Interviewer: Which surface of the target does this binder cover?

Designer: A mostly helical patch on a bacterial Rrf2 family transcriptional regulator, where prolines and a phenylalanine lie among polar and charged side chains. The complexes are models, so every binding outcome drawn from them is a prediction rather than a measurement.

Interviewer: The target's sequence is: MYSRPTEYALRALTYMGVRNPRGVTRVQEIAQAEDLPAPFLAKVLQQLARSGLLTSVKGPKGGFGFSRPPEEISLMDVVAVVDGTDGFTRCAVGLAECSDEAPCPLHDAWKPLRTQINDYLQGISVADLATALNRKRQILQRKIPARASAGS

The starting minibinder, 75 residues long, is: SSELEDFIEWFANRYGGSELGREATRLLREILRRFGRFITERTLSRIFEALDEDDMEAFIREIRRVLRELARANQ

Predicted structure:
Amino acid sequence: MYSRPTEYALRALTYMGVRNPRGVTRVQEIAQAEDLPAPFLAKVLQQLARSGLLTSVKGPKGGFGFSRPPEEISLMDVVAVVDGTDGFTRCAVGLAECSDEAPCPLHDAWKPLRTQINDYLQGISVADLATALNRKRQILQRKIPARASAGS
Amino acid sequence: SSELEDFIEWFANRYGGSELGREATRLLREILRRFGRFITERTLSRIFEALDEDDMEAFIREIRRVLRELARANQ
């Protein structure tokens, strides 16, 4: 459903939501914690800031913060910024847009599934994801060396 | 390199609507295809840092330079 760059965005936002939901977090801190290349991550976070989901703060102590509470930012909001909306409006056989006036062969089955996927992504917030992943990390918490824990 | 693959996917989605963006995408894919197994983290950072969306021609020039250097290093 979403790309690897969107995965990187979600991991970054999850980290921010757990550690500093109301403040500014430096790109280097996020990149080190999530094992992501800092210059690439910076470009993705700038994209999110230009969209209005994040604020950016310039300077050596700068970074990114949420523009509104992470409880108000859906996973759909993030996916739409990084990947665009094509995957949510495109028909199953690759037509430009799914419509009742020009239905594809799979329209009757695909439209309900796409709607369910969209509703799901709209219903999960960055805060929900951060809470769930923080609990998972605490359950799995033995201090495993970074190499062993970074293998996925 | 998976990092370069991810960058190209992001780059193409964001800039692939313009002629210059498509040219840059093609060059990046050539680097991945020919040299993806040999790319160092230093070279990846050079590529990522070279991107200036206000000067895509400069980005293309740097990417061409990277491609030439990789070609010479692997002769």
């Amino acid at each position: 459903m979403y790309s690897r760059p969107t995965e990187y965005a979600l991991r970054a936002l999850t980290y921010m939501g757990v550690r500093n939901p109301r403040g500014v977090t430096r790109v280097q801190e996020i990149a080190q914690a999530e094992d992501l290349p800092a210059p690439f991550l910076a470009k993705v976070l700038q994209q999110l800031a230009r969209s209005g989901l994040l604020t950016s703060v310039k300077g050596p102590k700068g970074g990114f913060g949420f523009s509104r509470p992470p409880e108000e930012i859906s996973l759909m909001d993030v996916v739409a910024v990084v990947d665009g909306t094509d995957g949510f409006t495109r028909c199953a056989v690759g037509l430009a847009e799914c419509s009742d006036e020009a239905p594809c062969p799979l329209h009757d089955a695909w439209k309900p599934l796409r709607t369910q996927i969209n509703d799901y992504l709209q219903g999960i917030s960055v805060a929900d994801l951060a809470t769930a992943l923080n609990r998972k990390r605490q359950i799995l918490q033995r201090k495993i060396p970074a190499r062993a824990s970074a293998g996925s | 390199s998976s990092e370069l693959e991810d960058f190209i996917e992001w780059f193409a989605n964001r800039y692939g609507g313009s002629e210059l963006g498509r040219e840059a995408t093609r060059l990046l894919r050539e680097i991945l295809r020919r040299f993806g197994r040999f790319i160092t983290e230093r070279t990846l950072s050079r590529i990522f840092e070279a991107l200036d969306e206000d000067d895509m021609e400069a980005f293309i020039r740097e990417i061409r330079r990277v491609l030439r250097e990789l070609a010479r290093a692997n002769q």

What does F7M+W10I do in the binder's first helix?

Designer: It ranks lower than the start, which remains the working design. Two aromatic rings are lost, but neither design has a reliable placement on the target, so contacts cannot explain the result.

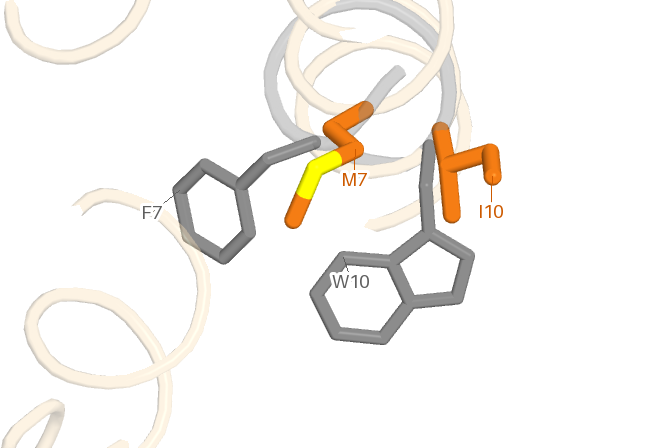
W10I and F7M, with the old binder laid onto the new pose, old side chains gray and new ones orange; target residues, blue in close-ups, are too distant to draw here. In every panel, a dashed line is a polar contact in that particular model; the text goes by what most predictions agree on, which may be fewer bonds.

Interviewer: And D6E+N13D in the same helix?

Designer: It is a poorer predicted binder and is dropped. One acid lengthens and another is added, but the binding geometry is again too uncertain to interpret.

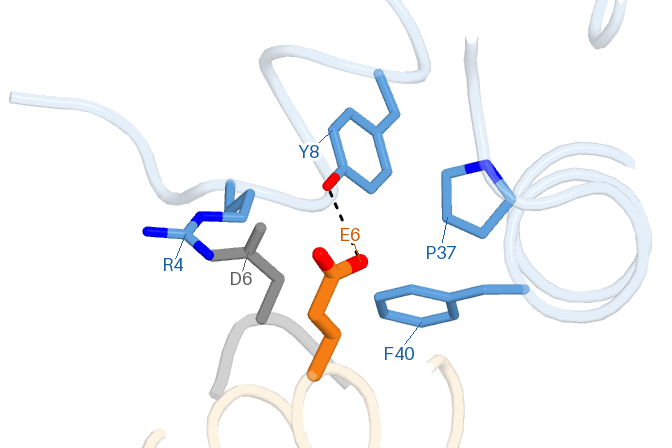
D6E with target R4, Y8, P37 and F40.

Interviewer: What about E3N+E9T, also in helix 1?

Designer: It ranks far higher and becomes the working design. The binder now has a well-defined position, with N3 against target P37 and T9 against target P5. A compact threonine may suit the nonpolar proline ring better than a charged glutamate, though this variant cannot separate the two mutations.

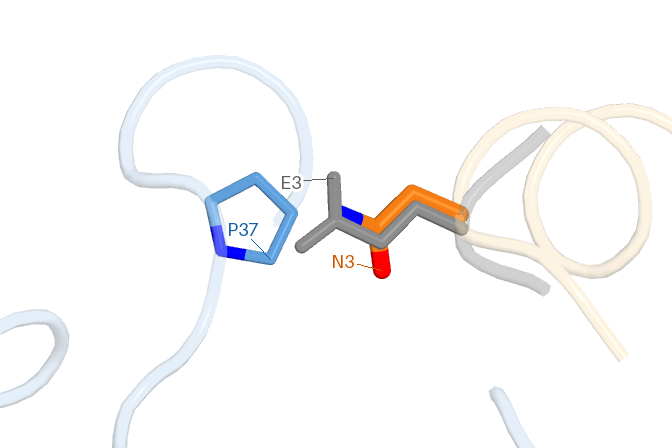
E3N beside target P37.

Interviewer: How does D6Y fare on that background?

Designer: It is computed to be strongly unfavorable. Binder D6 forms a salt bridge with target R4 and a hydrogen bond to target Y8, whereas the tyrosine variant has no dependable placement. Replacing a small acid with a bulky neutral ring probably disrupts that pairing.

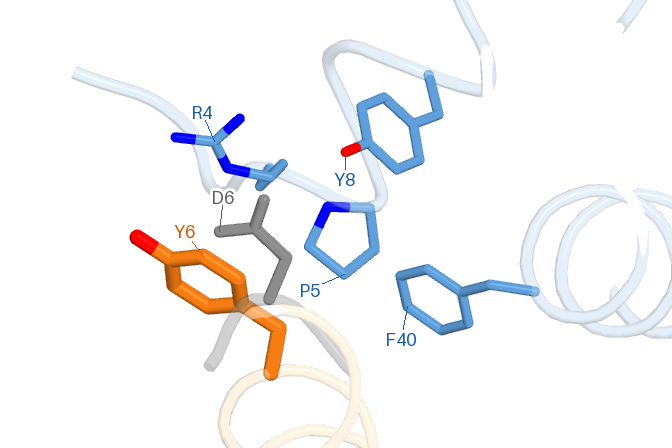
D6Y among target R4, P5, Y8 and F40.

Interviewer: What happens with N13L+E49F?

Designer: The ranking is about the same, so the working design stays. Binder N13 hydrogen-bonds to the backbone of target V82 and D83, which leucine only grazes. In helix 3, F49 rests on target P39 as E49 does. The mutations could be individually neutral or could offset each other.

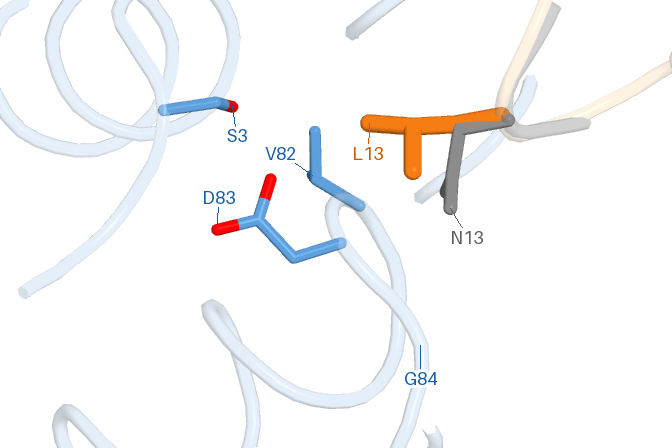
N13L near target S3, V82, D83 and G84.

Interviewer: And T9E+L51F?

Designer: The modelled interaction gets much weaker, and the docking becomes uncertain. In the working design, T9 meets target P5, and the backbone of loop residue L51 hydrogen-bonds to target K43. Either the restored glutamate or the larger loop residue could be responsible.

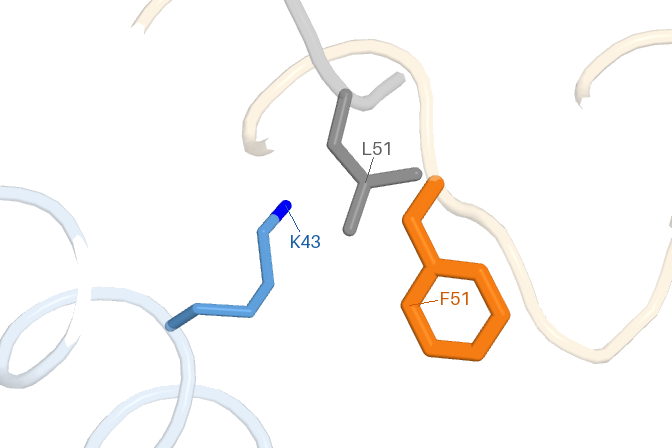
L51F beside target K43.

Interviewer: What does N3E+W10F give?

Designer: Predicted binding is essentially unchanged, and neither mutation is kept. Binder E3 still meets target P37. Like W10, binder F10 lies against target P5, F40, K43 and V44, but it touches target Q47 without tryptophan's hydrogen bond. Binder N13 loses its bonds to the target backbone, perhaps offset by new contacts from binder D6 to target F40 and binder L51 to target K43.

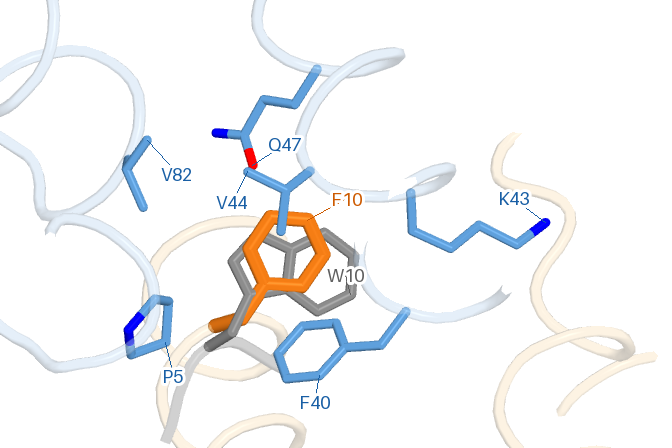
W10F with target P5, F40, K43, V44, Q47 and V82.

Interviewer: How about F7Y+R14K?

Designer: It is expected to be a much weaker binder, and it has no settled position. Binder F7 normally leans on target F40, and binder R14 on target Q47. Tyrosine's hydroxyl may be unwelcome at a nonpolar contact, but the lysine could also contribute.

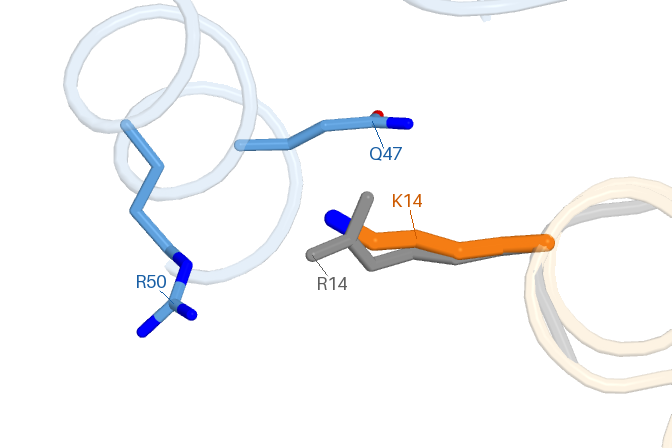
R14K, with the variant laid onto the earlier design's pose, near target Q47 and R50.

Interviewer: And N3E+L51F?

Designer: It ranks far lower, and the contacts with target P37 and K43 can no longer be assigned. Since N3E is tolerated alongside W10F, suspicion falls on L51F, whose ring may disturb the loop's backbone hydrogen bond.

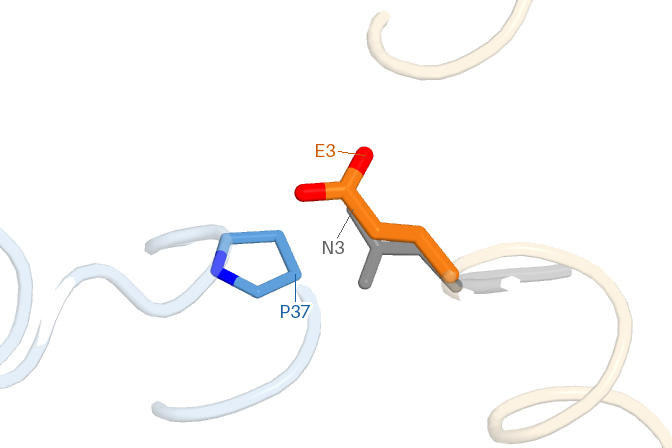
N3E next to target P37.

Interviewer: What comes of N3D+F48K?

Designer: A far poorer predicted binder, without a trustworthy docking geometry. In the working design, N3 touches target P37, while F48 in helix 3 covers target P37, P39 and F40. Both mutations bring charge to that nonpolar patch, a plausible cause.

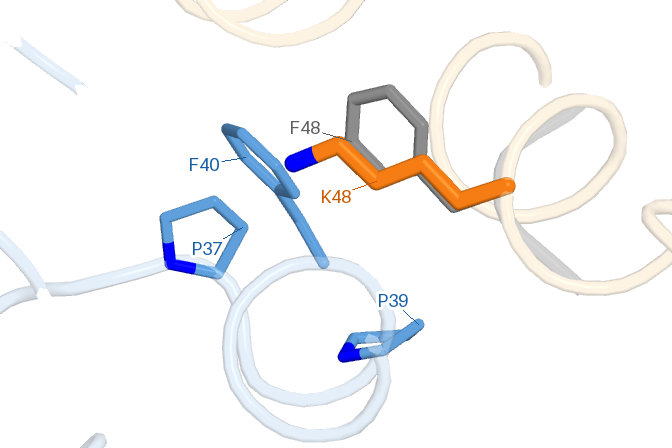
F48K, with the variant laid onto the earlier design's pose, beside target P37, P39 and F40.

Interviewer: What about R14Q alone?

Designer: The modelled interaction gets stronger, and Q14 joins the working design. Binder R14 touches target Q47 but sits near the like-charged target R50. Glutamine keeps the contact and adds hydrogen bonds to target Q47 and the backbone of target V81. Relief of repulsion and the new bonds probably both help.

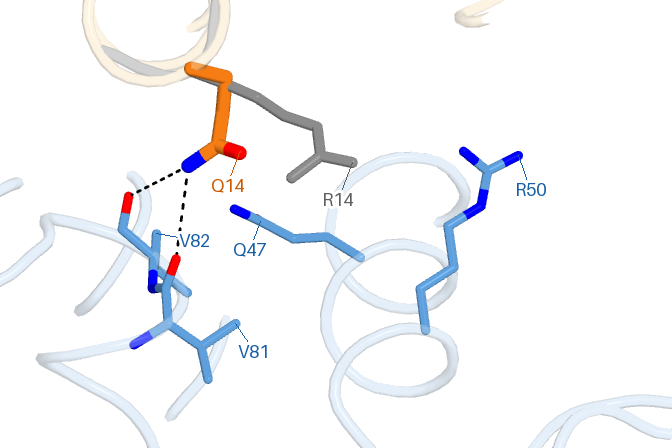
R14Q with target Q47, R50, V81 and V82.

Interviewer: How does D6E+L51F compare with that?

Designer: It is computed to be highly unfavorable, leaving the binder's placement unresolved. Glutamate keeps the charge but may be too long for aspartate's arrangement with target R4 and Y8. However, every variant carrying L51F beside target K43 falls sharply, so D6E may not be the cause.

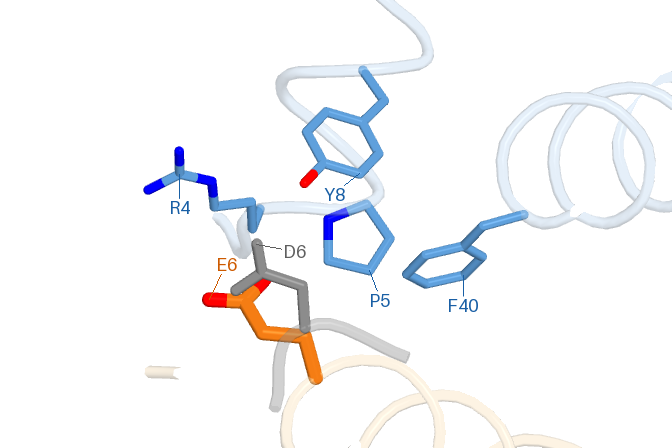
D6E among target R4, P5, Y8 and F40.

Interviewer: And W10F+N13D?

Designer: It ranks much lower, with no clear binding arrangement. Phenylalanine cannot make binder W10's hydrogen bond to target Q47, and binder N13, here just brushing target V82 and D83, becomes an acid near an acid. Given the earlier tolerance of W10F, repulsion is a reasonable guess, although the background now differs.

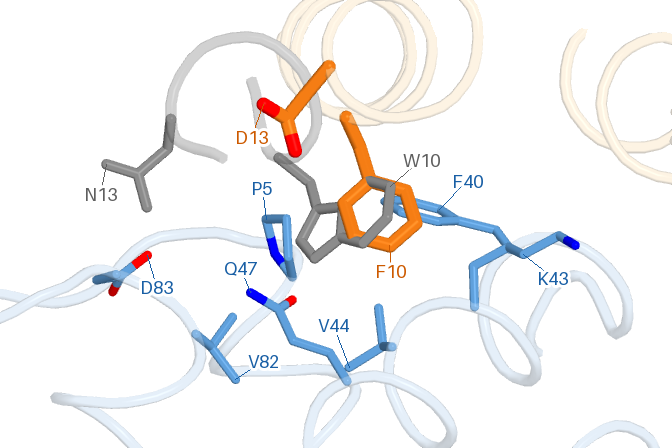
W10F and N13D with target P5, F40, K43, V44, Q47, V82 and D83.

Interviewer: What does E49D do?

Designer: It is expected to be a far weaker binder, and its position becomes uncertain. Binder E49 lies against target P39. Aspartate is shorter and less suited to helices, which may matter, but that contact hardly explains so large a drop.

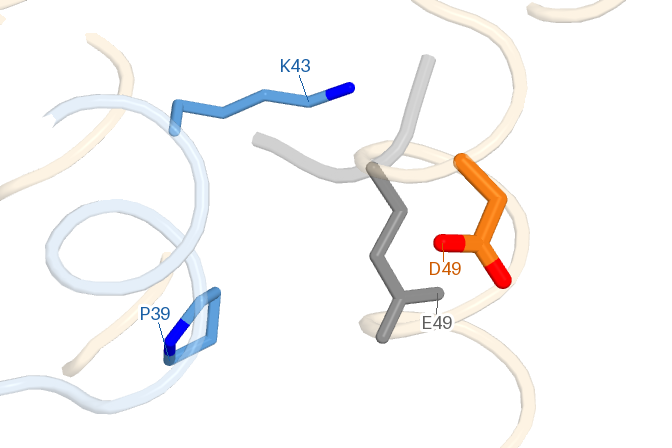
E49D near target P39 and K43.

Interviewer: And N3E+F48I?

Designer: The pair is computed to be favorable and is carried forward. Binder E3 reaches target F40 as well as P37, while binder I48 keeps phenylalanine's contacts with target P39 and F40 and adds K43. Elsewhere, the backbone of binder S1 hydrogen-bonds to target R4, and binder Q14 and Y15 bond to target R50. In exchange, binder D6 loses target Y8 and binder W10 loses target V44. The gain may reflect this broader readjustment, and neither mutation can take sole credit.

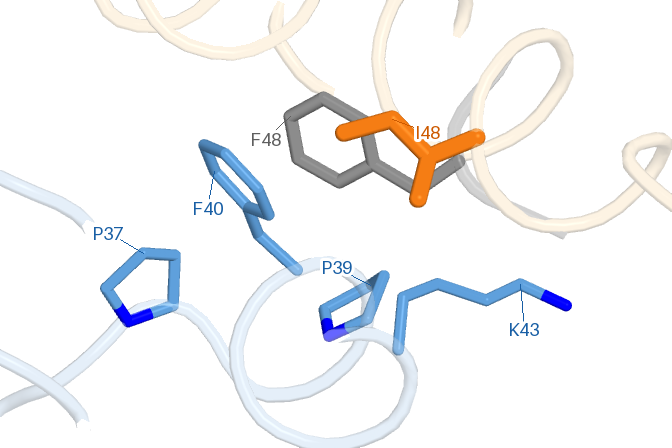
F48I with target P37, P39, F40 and K43.

Interviewer: What follows from I48G?

Designer: The modelled interaction gets far weaker, and the binder has no reliable seat. Glycine removes the side chain covering target P39, F40 and K43, and may also loosen helix 3.

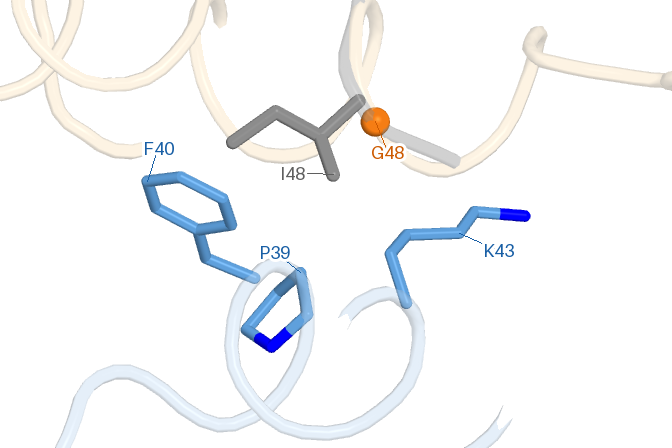
I48G, with the variant laid onto the earlier design's pose, near target P39, F40 and K43.

Interviewer: How about E49W+L51Y?

Designer: It is a much poorer predicted binder, with uncertain docking. Binder E49 now only skims target P39 and K43, while binder L51 supplies its backbone bond to that lysine. Tyrosine may share phenylalanine's apparent difficulty in this loop, though the tryptophan cannot be excluded.

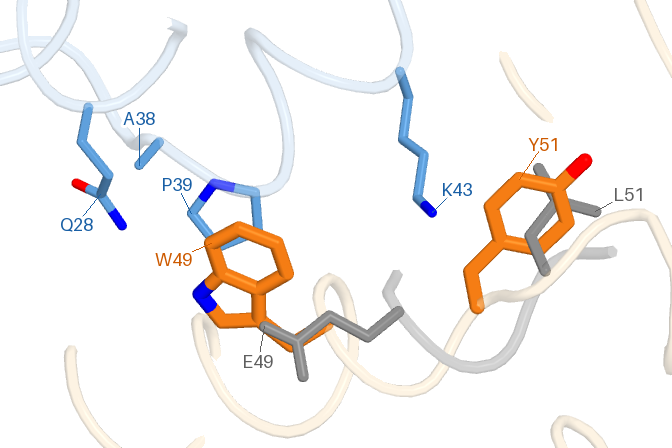
E49W and L51Y with target Q28, A38, P39 and K43.

Interviewer: And N13L+Y15M?

Designer: It ranks far lower. Binder N13's hydrogen bond to the backbone of target D83 gives way to a glancing contact, and binder M15 offers no lasting replacement for Y15's bond to target R50. That arginine also loses its hydrogen bond with binder Q14 and its packing with binder E53. N13L is tolerated in an earlier pairing, so Y15M seems the likelier cause.

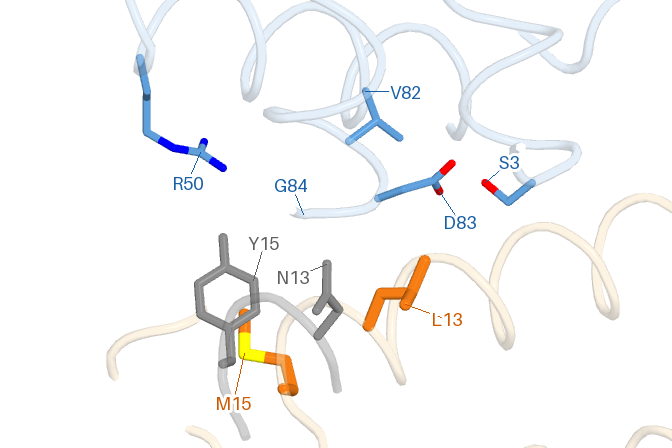
N13L and Y15M with target S3, R50, V82, D83 and G84.

Interviewer: What does T25V+S45A change?

Designer: It ranks about level and is not adopted. Binder position 25, in helix 2, makes no persistent target contact with either residue. In helix 3, A45 sits more closely on target P39 than serine does, while binder S1 loses its backbone bond to target R4, so small effects may cancel.

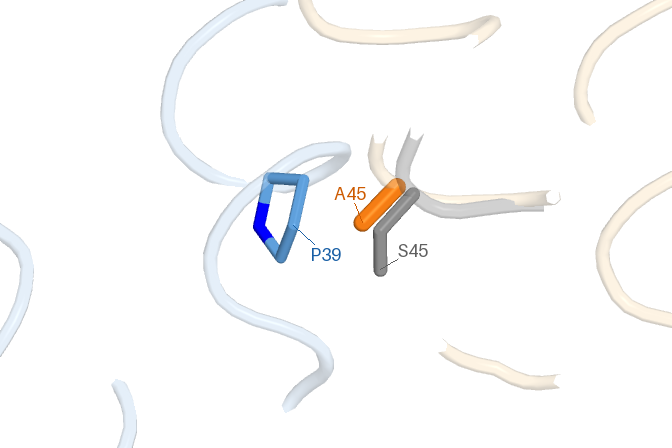
S45A beside target P39.

Interviewer: Which design ranks highest overall?

Designer: The one carrying E9T+R14Q+F48I, with position 3 back at its starting glutamate. It is a far better predicted binder than the start, with a confidently modelled interface. Its sequence is: SSELEDFITWFANQYGGSELGREATRLLREILRRFGRFITERTLSRIIEALDEDDMEAFIREIRRVLRELARANQ

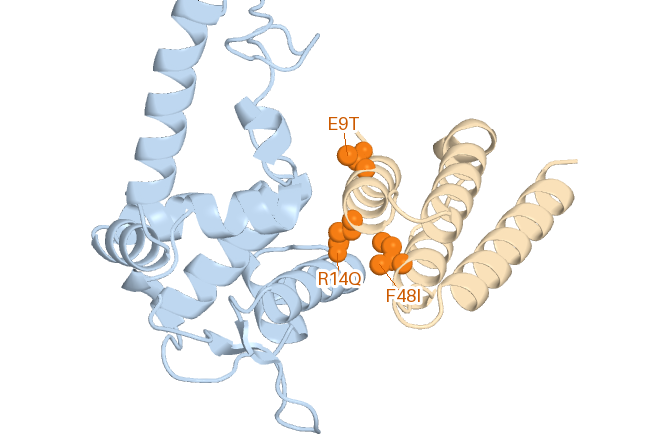
The whole final complex, with the target pale blue, the binder pale orange and side chains that differ from the start as orange spheres.

Interviewer: So what does this target want from a binder?

Designer: The predictions favor a nonpolar center, with binder F7, W10 and I48 gathered around target F40 and binder E3 lying alongside. Polar partners surround it: binder D6 pairs with target R4, binder W10 bonds to target Q47, and binder N13 to the backbone of target D83. Near target R50, they favor neutral hydrogen bonders at binder positions 14 and 15 and an acid at 53. Threonine appears preferable to glutamate at binder position 9.

On the binder, they disfavor tyrosine at 6, arginine at 14, glycine at 48 and aspartate at 49. With less certainty, because the mutations come in pairs, they also argue against an acid at 13, methionine at 15, lysine at 48 and an aromatic ring in place of L51, whose backbone holds target K43.